Researcher: The site on this bacterial helix-hairpin-helix domain-containing protein mixes arginines, lysine and glutamates with hydrophobic side chains, so a nanobody must accommodate both charges and a greasy surface at once.

The target: MKWAWAWVLGCVLMGSGRSDAASSRTQYVGVVNLNEASAAELDLLPGVGEKAAQRILEHRKKRPFGRVEELVRVKGFGKKKFLKLRAHLALSGPTTLKQEKVPAPQPPGREGNVTNP

The starting nanobody: QVQLQESGGGLVQAGGSLRLSCAASGGTFSSNDMAWFRQAPGKAREFAAGIDPDGDSTDYEDSVKGRFTISRDNAKNTMYLQMNSLKPEDTAVYYCAAGIFIFDEDGNLISIADYWGKGTQVTVSS

Backbone model:
Amino acid sequence: MKWAWAWVLGCVLMGSGRSDAASSRTQYVGVVNLNEASAAELDLLPGVGEKAAQRILEHRKKRPFGRVEELVRVKGFGKKKFLKLRAHLALSGPTTLKQEKVPAPQPPGREGNVTNP
Amino acid sequence: QVQLQESGGGLVQAGGSLRLSCAASGGTFSSNDMAWFRQAPGKAREFAAGIDPDGDSTDYEDSVKGRFTISRDNAKNTMYLQMNSLKPEDTAVYYCAAGIFIFDEDGNLISIADYWGKGTQVTVSS
Repeated sequence: MKWAWAWVLGCVLMGSGRSDAASSRTQYVGVVNLNEASAAELDLLPGVGEKAAQRILEHRKKRPFGRVEELVRVKGFGKKKFLKLRAHLALSGPTTLKQEKVPAPQPPGREGNVTNP
Repeated sequence: QVQLQESGGGLVQAGGSLRLSCAASGGTFSSNDMAWFRQAPGKAREFAAGIDPDGDSTDYEDSVKGRFTISRDNAKNTMYLQMNSLKPEDTAVYYCAAGIFIFDEDGNLISIADYWGKGTQVTVSS
């Protein structure tokens, strides 16, 4: 008569709320020139690793990018990933992309634990 | 170098149906997004419907949702637009387009077609 509702509660209690991460996040400032950037410079793009950077290099050897939207023709780059990267893509000028550590928004402080001035 | 040729336009009574075809040649059809744009008399050319290379994602302008269906047959290098429940407001030249069609989170088209057909006239009479 009663169905197994209790198993639903078990999934909620997988307590991963450990707050040991220092509250900084990586932000990206500047742009990468898709036609000239090195593999290392391309690797700085969010969600772009060494394999994805190499696929960009291989693509531009066959045909340089005429528009930044052509990134979606590179294997592993879909329209959603392109939209996330769009602000950091350029076809001309120097590559200026940098990763910067900035303070992340903090939840309300931890009362009673912090005694340092 | 993709070349695009529309067919299937014509005169139809309101409430009727037409099926447009766009045949592609001279390039790689299956790697392009495909879309239909339309231009009503005295108006700018506007996006009507689009389909990704695999046919898995489609997008429609609000005024045609539920009435128009875009599809593609990559084996035949052909895209289709099934137009049902046609209205006089659907009167326009319909253009086939190929390239990359990206919509931002606000629904704005932020890229342009690489290739255009010459267009086919659709006229819907009252």

How do they meet?

Modeller: Every structure and effect here is a prediction model's judgement, with nothing measured in a lab. Numbering runs sequentially along each chain, without an antibody scheme. In the binder's CDR1 loop, Asn32 hydrogen-bonds to target Arg73, and Asp33 forms a salt bridge with target Lys79. In CDR3, Ile100 and Ile102 lie against the target's helices, while Asp114 pairs with target Arg67 and Arg73. Each design modifies the incumbent, the best so far, and is compared with it.

Researcher: What does N32T+F103Y+I112V do?

Modeller: Computed binding goes down sharply. Beforehand, binder Asn32 bonds to target Arg73, Phe103 grazes target Leu83, and the Ile112 backbone bonds to target Arg67. The variant has no reliable pose, so the cause is unclear.

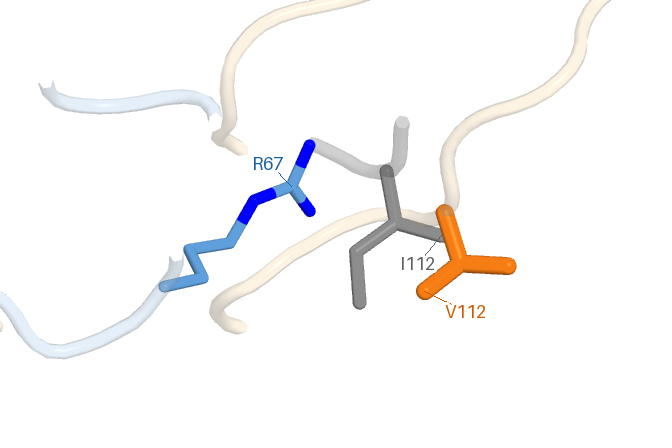
I112V beside target Arg67, with the old side chain gray, the new one orange and target residues blue. Dashes in these pictures mark polar contacts in a single prediction; the discussion ignores those that don't recur across predictions.

Researcher: And D106R+S111T, in CDR3?

Modeller: The predicted effect is positive, making this the incumbent. Binder position 106 has no stable contact either way, and Thr111 rests against target Glu69 as serine does. Threonine's extra methyl may improve the fit, but the pose shifts, and the contacts single out neither change.

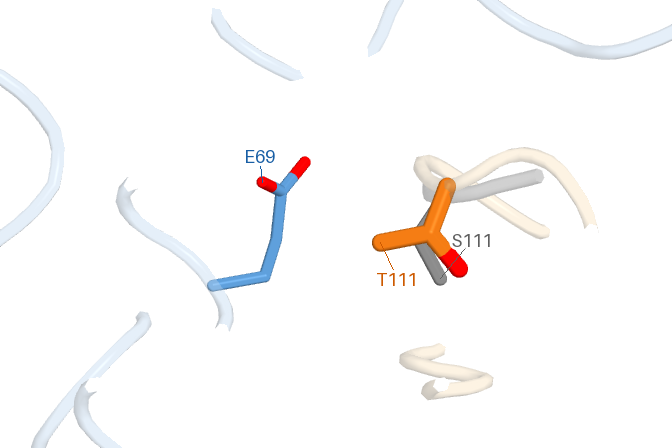
S111T beside target Glu69, with the old binder overlaid on the new pose.

Researcher: What about N32F+L109I?

Modeller: It is much less likely to bind, by the model. The pose moves, and binder Phe32 only brushes target Arg73, while position 109 has no steady contact in either design. A phenyl ring cannot replace the amide's hydrogen bond, which plausibly explains the loss.

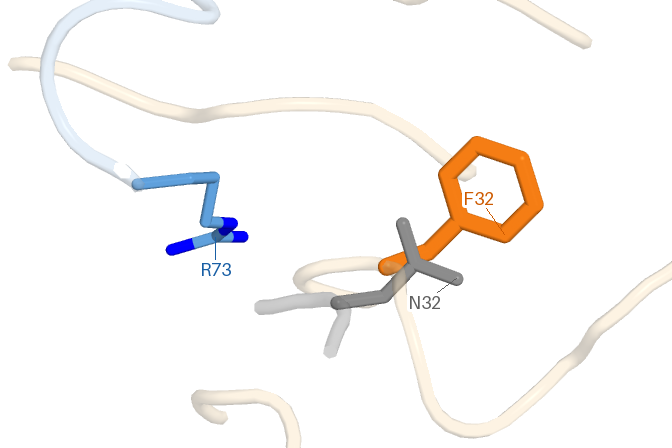
N32F beside target Arg73.

Researcher: How does S57T+I112S+D114E fare?

Modeller: Computed binding goes up, and all three changes carry forward. Binder position 57, in CDR2, makes no lasting contact, and Ser112 keeps the backbone bond to target Arg67. The longer Glu114 retains the salt bridge to target Arg73 but now lies against Arg67, near the like charge of target Glu70. That mixed exchange does not clearly explain the gain.

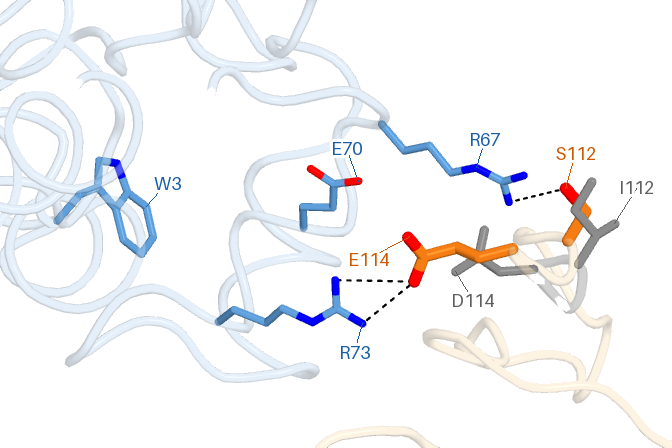
D114E and I112S with target Trp3, Arg67, Glu70 and Arg73.

Researcher: What happens with I100F+D104M?

Modeller: The predicted effect is strongly negative, and no dependable pose emerges. In the incumbent, Ile100 nestles against target Glu69, Glu70, Val72 and Arg73, whereas Asp104 only skims target Leu83 and Arg86. A rigid ring may fit the isoleucine's space poorly, though methionine could contribute.

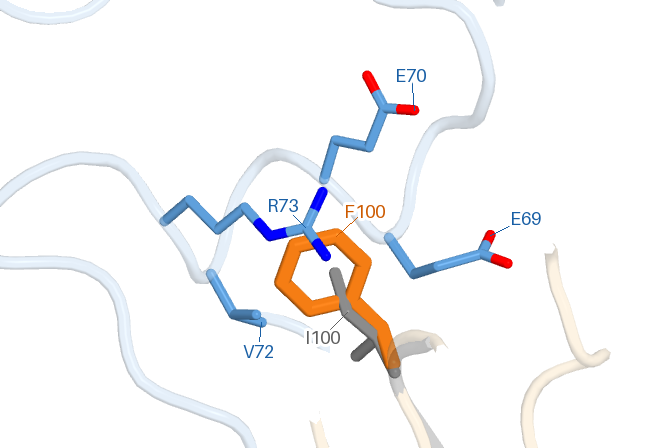
I100F on the earlier pose, among target Glu69, Glu70, Val72 and Arg73.

Researcher: And S112D+E114D?

Modeller: Computed binding goes down a long way. Binder Asp112 keeps the backbone bond to target Arg67, and Asp114 bridges to target Arg67 and Arg73 again. Neighbouring carboxylates may repel or be costly to strip of water, but the contacts themselves show no obvious fault.

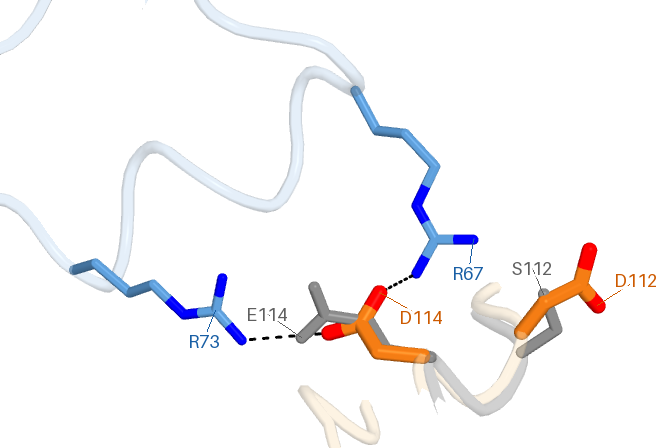
E114D and S112D near target Arg67 and Arg73, with the old binder overlaid on the new pose.

Researcher: What comes of I102F+E114W?

Modeller: By the model, this design is far less likely to bind, and its placement is uncertain. The incumbent's Ile102 sits against target Lys79, Phe82 and Leu83, and its Glu114 pairs with target Arg73. Both replacements add bulk, so either might crowd the interface.

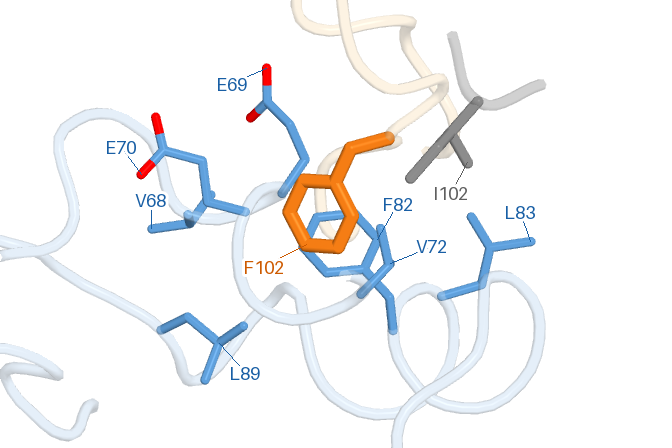
I102F on the earlier pose, with nearby target residues including Val72, Phe82 and Leu83.

Researcher: How about N32L+T111D?

Modeller: There is a large negative predicted effect, with no trustworthy pose. Leucine cannot reproduce binder Asn32's side-chain hydrogen bond to target Arg73, and aspartate puts a negative charge where Thr111 meets target Glu69. Either could be costly.

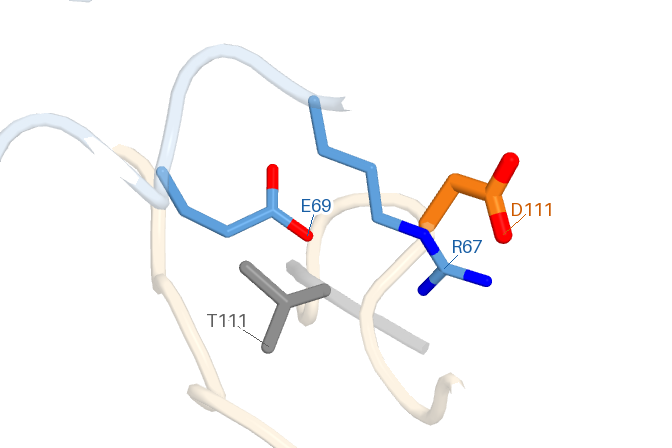
T111D on the earlier pose, near target Arg67 and Glu69.

Researcher: What does F103Y+T111Y give?

Modeller: Computed binding goes down steeply. The incumbent's Phe103 lightly touches target Leu83, and its Thr111 leans on target Glu69. Tyrosine may be too large at 111, but without a settled pose, the added hydroxyl at 103 remains a suspect too.

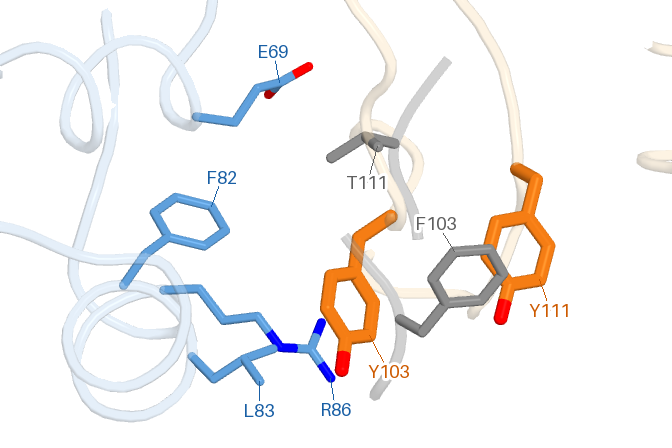
T111Y and F103Y on the earlier pose, with target Glu69, Phe82, Leu83 and Arg86.

Researcher: And S31I+I100A?

Modeller: Binding becomes much less likely, by the model, which cannot place this variant reliably. Binder Ser31 has no steady contact to lose. Alanine at 100, however, removes most of the hydrocarbon lying against target Val72 and its charged neighbours, making it the likelier cause.

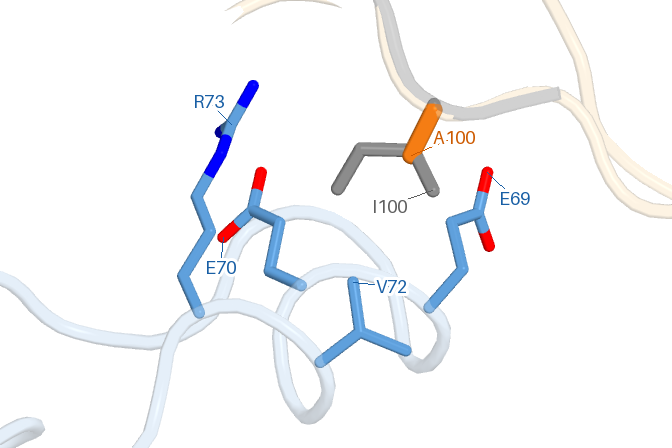
I100A on the earlier pose, among target Glu69, Glu70, Val72 and Arg73.

Researcher: What about F103Q+D104P+T111R?

Modeller: The predicted effect is heavily negative, leaving no clear pose. Beforehand, binder Phe103 and Asp104 only graze the target around Leu83, and Thr111 contacts target Glu69. Arginine could in principle pair with that glutamate, but its length, proline's backbone constraint or the lost ring may outweigh any attraction.

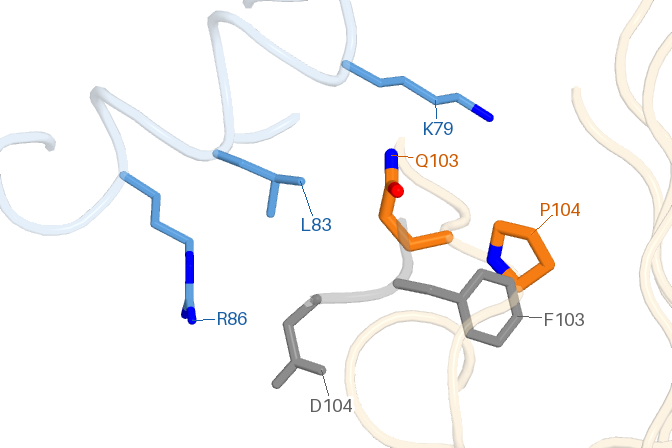
F103Q and D104P on the earlier pose, near target Lys79, Leu83 and Arg86.

Researcher: How does D33L+G99P+F101Y turn out?

Modeller: Computed binding goes down greatly, and the pose is unresolved. The incumbent holds target Lys79 through Asp33's charge and Phe101's backbone, while Gly99 brushes target Arg73. Leucine cannot form that salt bridge, and proline might distort CDR3, though their effects cannot be separated from tyrosine's.

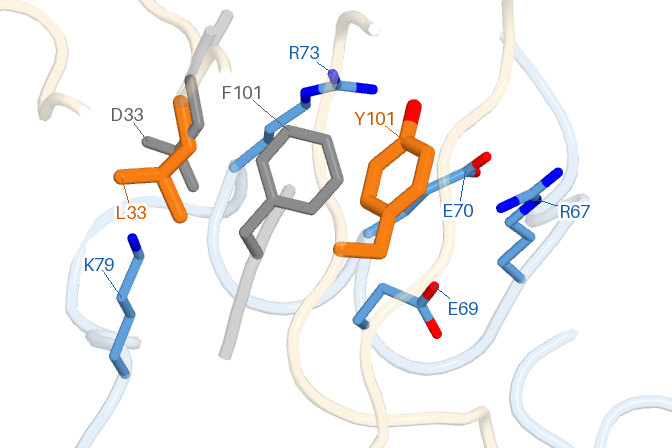
F101Y and D33L on the earlier pose, with target residues including Arg73 and Lys79.

Researcher: And T111G+A113S+E114D?

Modeller: It is less likely to bind, by the model. Binder Gly111 hardly reaches target Glu69, and Ser113 skims target Arg67 as alanine does. Asp114 regains its salt bridge to that arginine, and Ile102 picks up contact with target Glu69. Those additions apparently fail to offset the packing lost at 111 and 114.

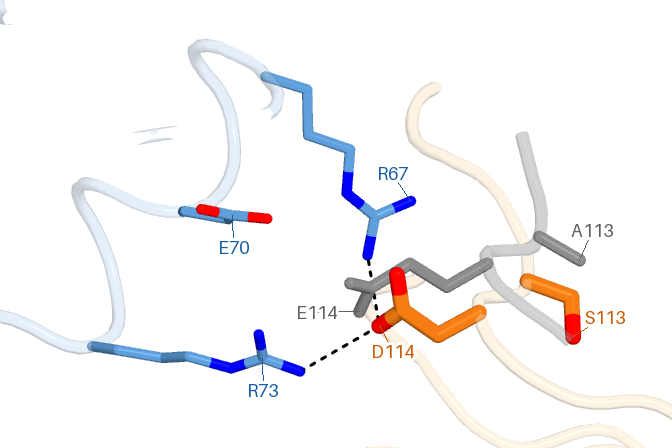
E114D and A113S near target Arg67, Glu70 and Arg73.

Researcher: What does D59H+E114F do?

Modeller: The predicted effect is positive, and this design becomes the incumbent. Binder position 59, in CDR2, has no stable contact before or after. Phe114 gives up the salt bridge to target Arg73 and lies against target Arg67, Glu69 and Glu70. The ring probably covers their hydrocarbon stems while removing repulsion from Glu70, although His59 may contribute indirectly.

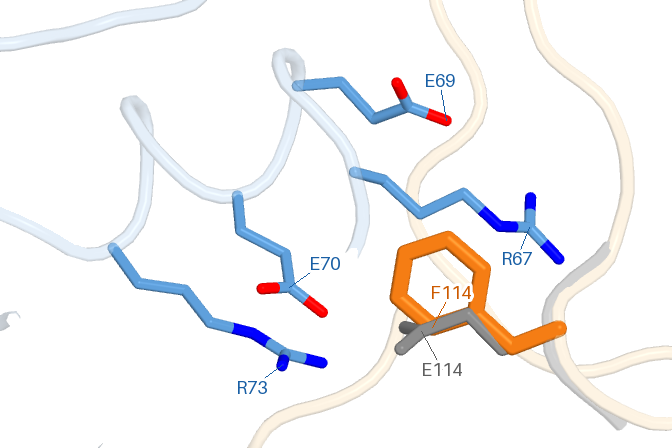
E114F among target Arg67, Glu69, Glu70 and Arg73.

Researcher: What about S31I+I100A on this incumbent?

Modeller: Again computed binding goes down sharply, with no reliable pose. The incumbent's Ser31 now grazes target Arg73, and its Ile100 still covers the patch around target Val72. Phe114 does not rescue this pair, consistent with a continuing need for isoleucine's packing.

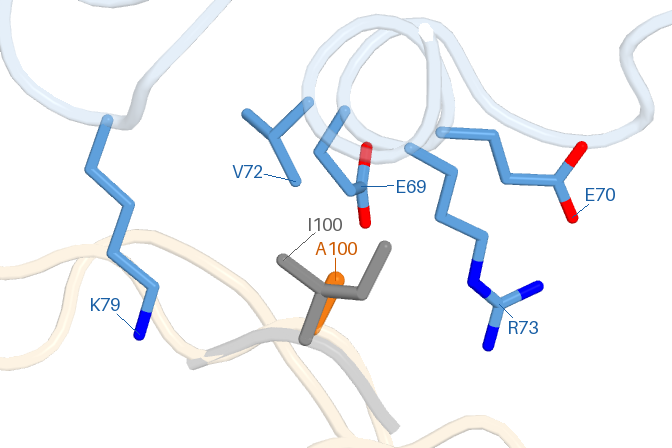
I100A on the earlier pose, with target Glu69, Glu70, Val72, Arg73 and Lys79.

Researcher: And S31Y+I110T+F114I?

Modeller: The predicted effect is strongly negative. Binder Tyr31 gains packing and a backbone hydrogen bond with target Arg73, and Thr110 exchanges packing for hydrogen bonds with target Arg86. But Ile114 keeps only target Arg67, and the bonds from binder Asn32 to target Arg73 and from the Ala113 backbone to target Arg67 disappear. The new contacts seem a poor trade for the old.

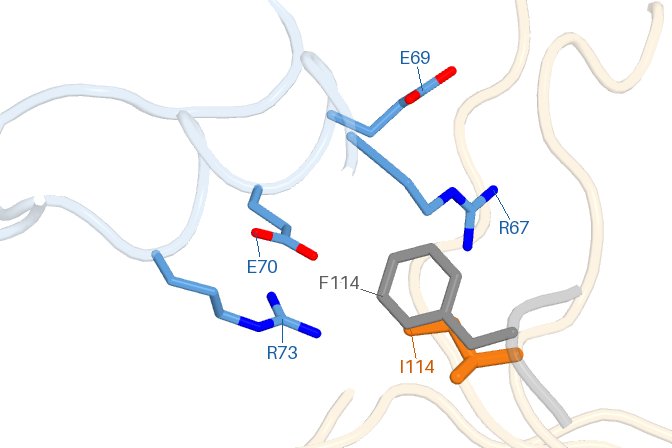
F114I among target Arg67, Glu69, Glu70 and Arg73.

Researcher: Which design is best overall?

Modeller: The one carrying S57T+D59H+D106R+S111T+I112S+D114F. By the model, it is far more likely to bind than the start, and its interface is confidently predicted.

Its sequence: QVQLQESGGGLVQAGGSLRLSCAASGGTFSSNDMAWFRQAPGKAREFAAGIDPDGDTTHYEDSVKGRFTISRDNAKNTMYLQMNSLKPEDTAVYYCAAGIFIFDERGNLITSAFYWGKGTQVTVSS

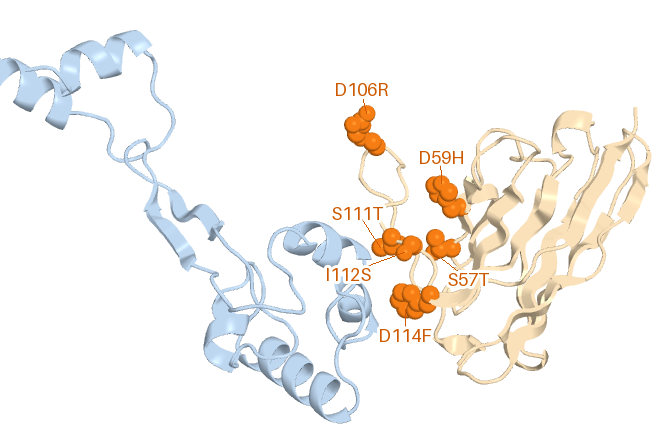
The whole final complex, with the target pale blue, the binder pale orange and side chains that differ from the start as orange spheres.

Researcher: What does this target want from a binder?

Modeller: The predictions favor a hydrophobic CDR3 core: Ile100 against target Glu69, Glu70, Val72 and Arg73, Ile102 against target Lys79, Phe82 and Leu83, and Ile110 against target Arg86. In CDR1 they favor polar partners, Asn32's amide for target Arg73 and Asp33's acid for target Lys79, which also bonds to the binder's Phe101 backbone.

Further along CDR3, they favor compact Thr111 beside target Glu69, small Ser112 and Ala113 hydrogen-bonding to target Arg67, and Phe114 lying across target Arg67, Glu69 and Glu70. Charged surfaces can evidently offer packing, and extra salt bridges do not guarantee better computed binding.

The predictions discourage replacing binder Asn32 or Asp33, shrinking Ile100, putting rings at 100 or 102, using glycine, bulk or charge at 111, and placing an acid at 112. Because the changes come in groups, each single-position preference remains an inference.